Biochemist: The target is a putative Zn-dependent protease with an MMP-like domain, from Alphaproteobacteria: MSAPPADSLRHFGPPPSLGEIEEMGRRAYDALPPAFIARCGPVAIRAEEFADPETLEEMGIEDPFELAGLYRGVPLTERGHDDPVGIDMVFLYRRPILDWWAEEEMEFEDLIRHLIVHEIGHHFGFSDEEMEAIETAAD

The starting minibinder is: RELIELIERHGIEILPEEIDGDEYELYVQIRDEEVKRRFIELARREEELVEFLRELFGPDAEIEAEVRDPQRIAARVR

Structural biologist: All structures and binding changes here are computed predictions, not laboratory measurements.

Biochemist: The first step makes I7A and E8K in the binder's first helix. What happens?

Structural biologist: The pair is predicted to be tolerated, with no clear gain, so the starting sequence remains the working design. Alanine gives up isoleucine's contact with target F12, while position 8 goes from grazing target D7 to resting against S8. The loss and gain may offset each other.

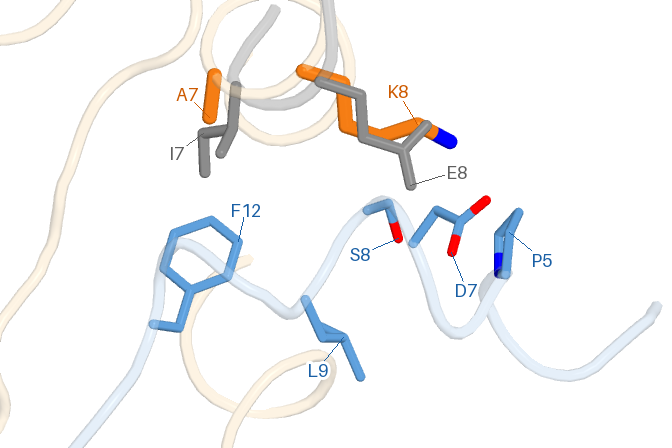
Binder edits I7A and E8K near target D7, S8 and F12, with old side chains gray, new ones orange and target residues blue. Throughout, dashed lines are the polar contacts of just the one model drawn; some don't hold up in repeat predictions, and the text doesn't count them.

Biochemist: What about I7V with Q71H?

Structural biologist: That is predicted to strengthen binding, and both edits are kept. Position 7 trades target F12 for L9. In a binder loop, Q71 only brushes target A102 and E103, whereas histidine lies against both and hydrogen-bonds to D99. A ring that can donate hydrogen bonds plausibly suits this acidic helix, though valine may contribute too.

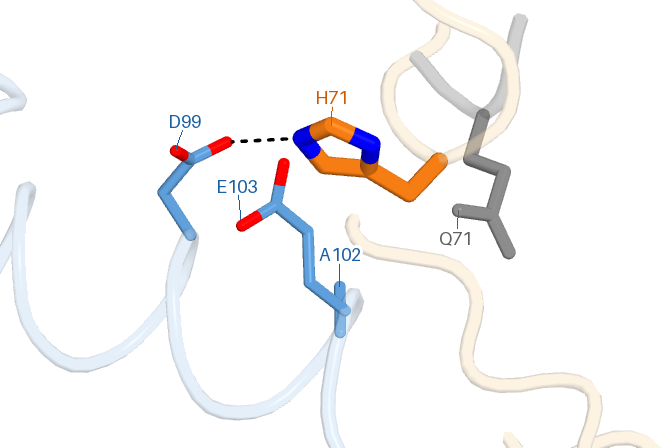
Binder edit Q71H beside target D99, A102 and E103.

Biochemist: And P16I with E17D, in the first strand?

Structural biologist: This version is predicted to bind more tightly and becomes the working design. Proline touches target F12 but has no backbone NH; isoleucine has one, and forms a backbone hydrogen bond with target G13. The shorter aspartate keeps the salt bridge to target R94, meets P15 and avoids glutamate's closeness to the negative E49. Either edit could explain the gain.

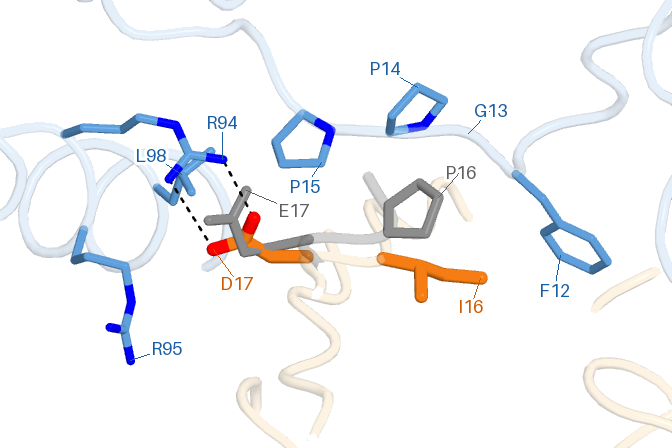
Binder edits P16I and E17D with target F12, G13, P15 and R94.

Biochemist: How do I19Y and Y27W fare?

Structural biologist: They are expected to reduce affinity sharply and are dropped. Binder Y27, on the second strand, hydrogen-bonds to target R95 and sits against L98, D99 and W101. The bulkier tryptophan reaches target F65 but loses that bond and the W101 contact. Tyrosine at 19 also gives up most of isoleucine's contact with target R95, so both rings may fit poorly.

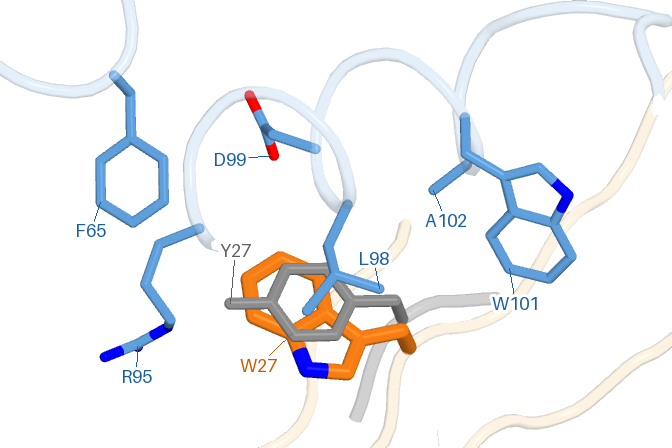
Binder edit Y27W among target F65, R95, L98, D99 and W101.

Biochemist: What comes of R31M and L56Y?

Structural biologist: Predicted binding is about the same, so neither is kept. At loop position 31, methionine exchanges a salt bridge with target E107 for contact with E104. In the third helix, tyrosine retains leucine's contact with target F12 and adds L9. The salt bridge seems dispensable, at least in this pairing.

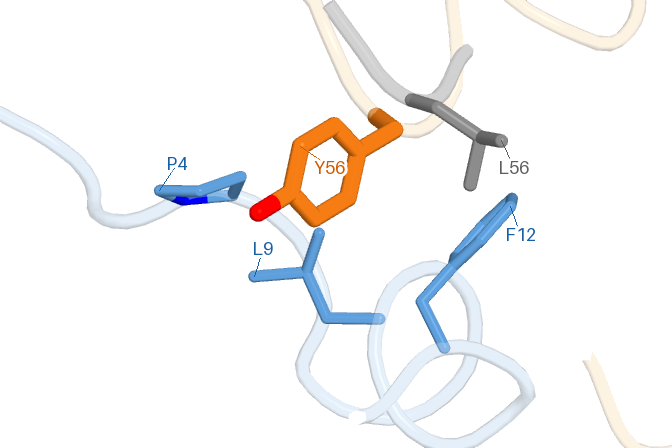
Binder edit L56Y near target L9 and F12.

Biochemist: And E8L with R72M?

Structural biologist: These score level with the working design, which stays. Binder R72, on the fourth strand, touches target F65 and forms a salt bridge with D99; methionine holds neither. Leucine meets target S8 and L9, where glutamate has no lasting partner, and this may compensate.

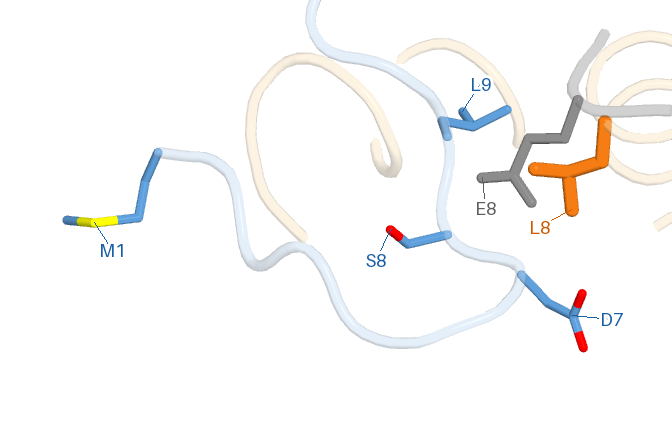
Binder edit E8L beside target D7, S8 and L9.

Biochemist: What do Y27V and Q29M do on the second strand?

Structural biologist: They are predicted to be severely damaging and are discarded. The small valine loses nearly all of tyrosine's contacts with the target helix. Binder Q29 hydrogen-bonds to the backbone of target W101, E104 and M106, whereas methionine, with no side-chain donor, merely leans on W101 and A102. The binder shifts position, perhaps because two neighboring anchors go at once.

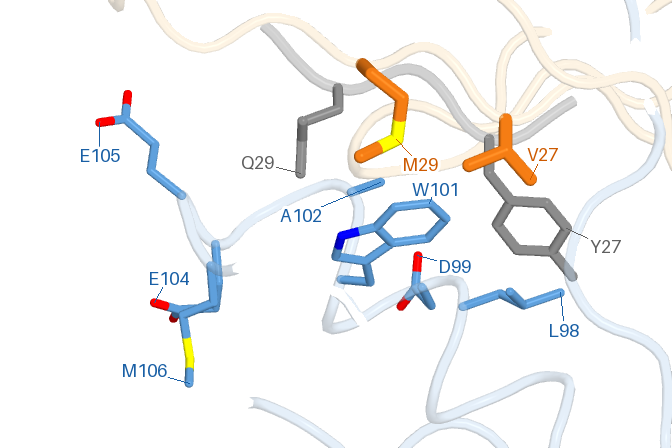
Binder edits Y27V and Q29M with target L98, W101, A102, E104 and M106.

Biochemist: How about V28L and E55D?

Structural biologist: Expected affinity hardly moves, and the working design stands. Either side chain at 28 only skims target A102, and neither acid at 55 holds a consistent target contact. These look like conservative edits at the margins of the interface.

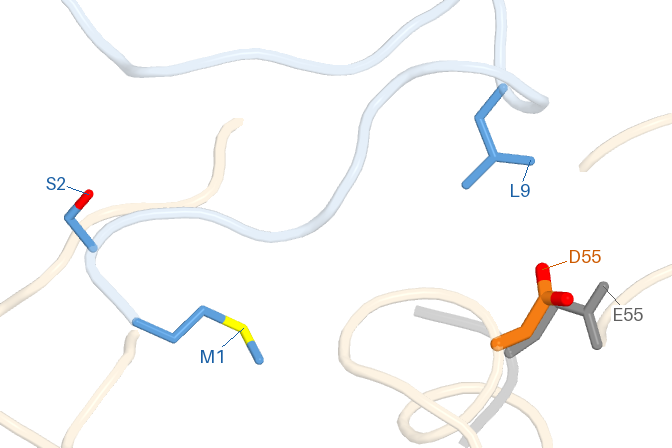
Binder edit E55D with target M1, S2 and L9.

Biochemist: What follows from E13Y and L15V, in the first strand?

Structural biologist: This version is predicted to bind more weakly and is set aside. Tyrosine still touches target W101, and valine keeps leucine's partners, target P15 and W101, while adding F12. Binder V7 loses its own contact with F12, but the contacts don't clearly explain the decline.

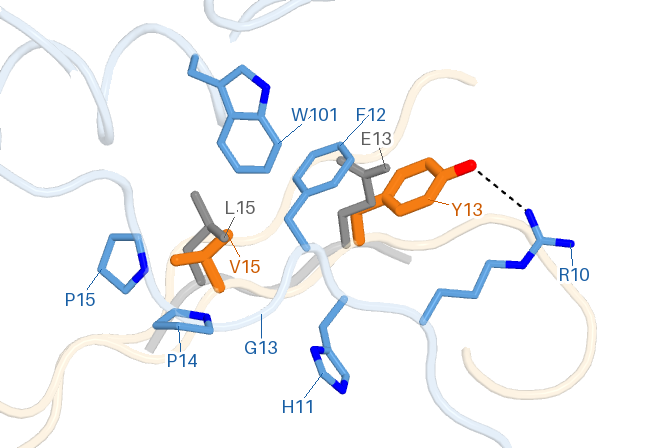
Binder edits E13Y and L15V near target F12, P15 and W101.

Biochemist: And D17P with F52I?

Structural biologist: The pair is predicted to weaken binding, so it isn't kept. Proline touches target P15 and R95 but cannot replace aspartate's salt bridge to R94, and binder E25 loses its bridge to target R95. Position 52 goes from grazing target F12 to contacting H11. The lost charge pairs may be responsible, despite a new one between binder E8 and target R10.

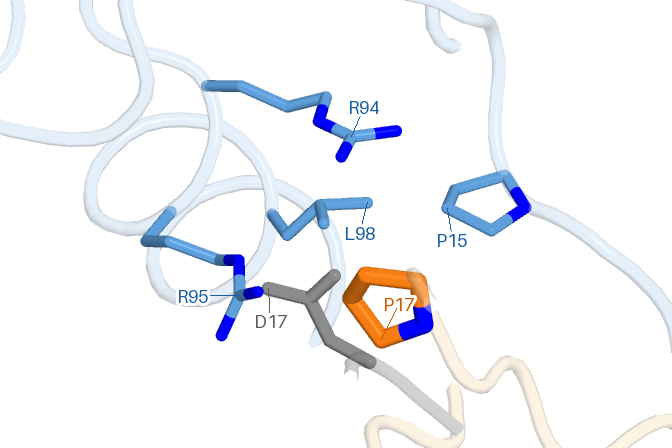
Binder edit D17P beside target P15, R94 and R95.

Biochemist: What about E8I and Q29K?

Structural biologist: Together they are expected to enhance affinity, and both enter the working design. Lysine preserves glutamine's hydrogen bonds to the backbone of target W101, E104 and M106, and adds contact with A102 and E105. Its positive tip should suit carbonyl oxygens in such an acidic stretch. Position 8 has no stable contact before or after, so lysine is the likelier cause, though this step doesn't isolate it.

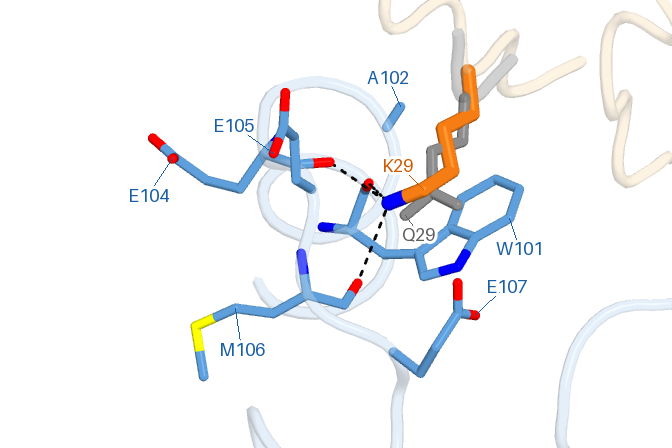
Binder edit Q29K among target W101, A102, E104, E105 and M106.

Biochemist: How does E13P with D17Y compare?

Structural biologist: It scores below the working design and is dropped. Tyrosine makes broader contact, including a hydrogen bond to target E49, but forfeits the R94 salt bridge, again suggesting that charge matters at 17. Proline keeps contact with target W101, loses H11, and may also suit the strand poorly.

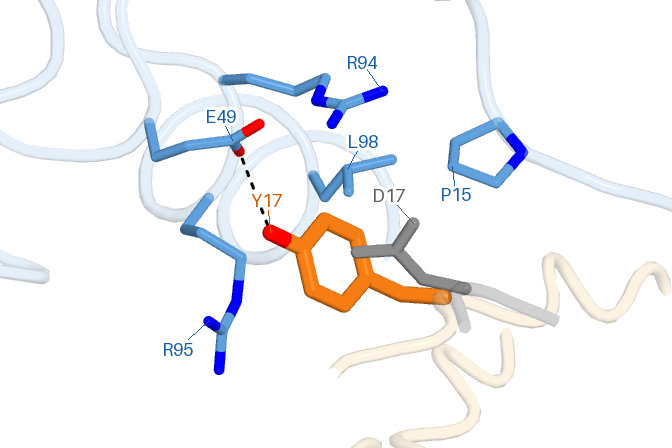
Binder edit D17Y with target P15, E49, R94 and R95.

Biochemist: And E13M combined with R72M?

Structural biologist: Predicted binding is far weaker, so neither carries forward. Methionine at 13 stays on target W101 but leaves H11. Position 72 again loses target F65 and D99, and now binder Y27 also loses its hold on target R95 and W101. Since R72M is tolerated alongside E8L earlier, its cost may depend on the surrounding sequence, or E13M may bear much of the blame.

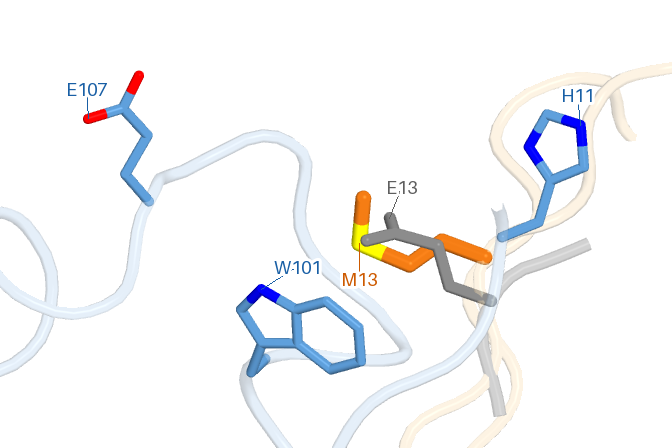
Binder edit E13M near target H11, W101 and E107.

Biochemist: What happens with I14H and H71E?

Structural biologist: They are predicted to be highly damaging, and the working design is unchanged. Position 14 still touches target F12 but loses its backbone hydrogen bond with H11. Glutamate at 71 loses histidine's bond to target D99 and puts a negative charge against E103. Repulsion and poorer backbone pairing could both explain why the binder settles differently.

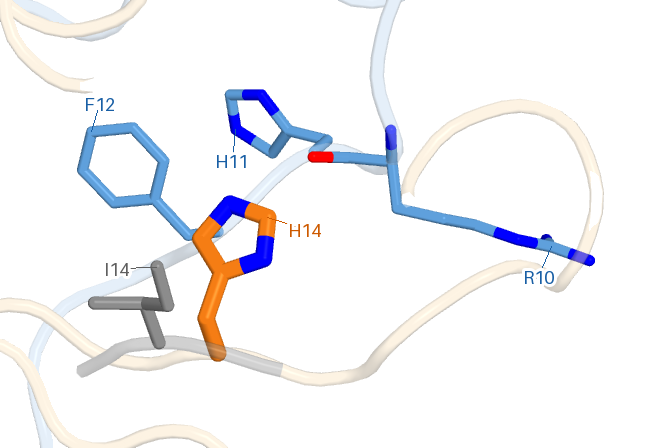
Binder edit I14H beside target R10, H11 and F12.

Biochemist: And L15Y with K29D?

Structural biologist: That scores far below the working design and is rejected. Aspartate still touches target W101 but loses all of lysine's hydrogen bonds to the target backbone, as one might expect of a short acid facing carbonyl oxygens. Tyrosine at 15 trades target F108 for F12, and the binder moves on the target. Either edit may contribute.

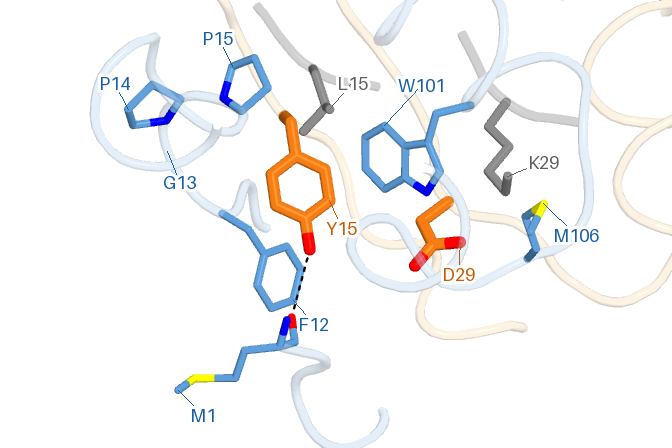
Binder edits L15Y and K29D with target F12, P15, W101 and M106.

Biochemist: What do I12G and E13Q bring?

Structural biologist: They are predicted to be advantageous, and both are kept. Isoleucine in the binder loop only grazes target H11 and F12, whereas glycine's backbone hydrogen-bonds to H11, perhaps helped by its flexibility. Glutamine loses contact with target H11 but keeps W101 and removes a negative charge near E107. The binder's first helix also gains contacts with target H11 and F12. The two edits' contributions can't be separated.

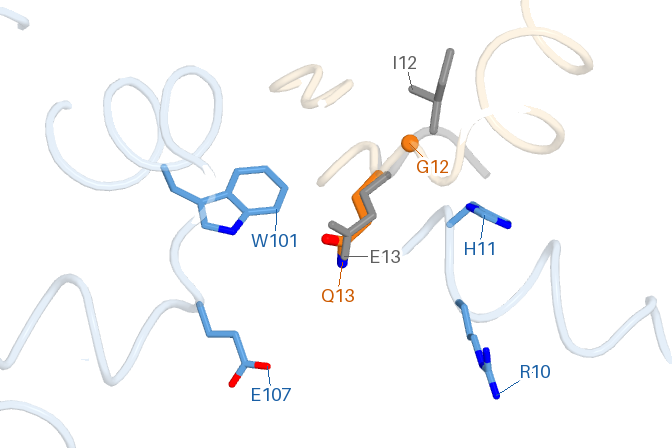
Binder edits I12G and E13Q near target H11, W101 and E107.

Biochemist: Which design comes out best overall?

Structural biologist: The one carrying I7V, E8I, I12G, E13Q, P16I, E17D, Q29K and Q71H. It is predicted to bind far more tightly than the start, with a confidently modelled interface. Its sequence is: RELIELVIRHGGQILIDEIDGDEYELYVKIRDEEVKRRFIELARREEELVEFLRELFGPDAEIEAEVRDPHRIAARVR

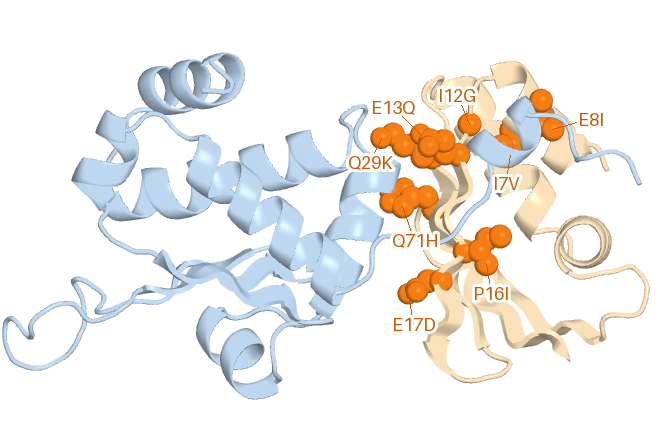
The whole final complex, with the target pale blue, the binder pale orange and side chains that differ from the start as orange spheres.

Biochemist: So what does this target want from a binder?

Structural biologist: The edits come in pairs, so preferences at single positions are inferences. The predictions favor a strand whose backbone pairs with target H11 and G13, through binder I14 and I16, with glycine and a neutral glutamine just before them. Hydrophobic binder residues at 4, 7, 14, 52 and 56 gather around target F12, while binder L15 spans target P15, W101 and F108.

Along the target helix, they favor complementary charge and hydrogen bonding. Binder D17 and E25 pair with target R94 and R95, and binder Y27 covers target L98, D99 and W101. A donor at 29, preferably lysine, meets the target backbone where the helix ends, while binder H71 and R72 engage target D99.

They disfavor losing the acid at 17, replacing Y27 with valine or tryptophan, removing the donor at 29, or putting an acid at 29 or 71. Pairs that replace L15, or put tyrosine, proline or methionine at 13, also fare worse. Extra contact alone is a poor guide: the predictions favor additions that preserve the backbone hydrogen bonds and suit the local charge.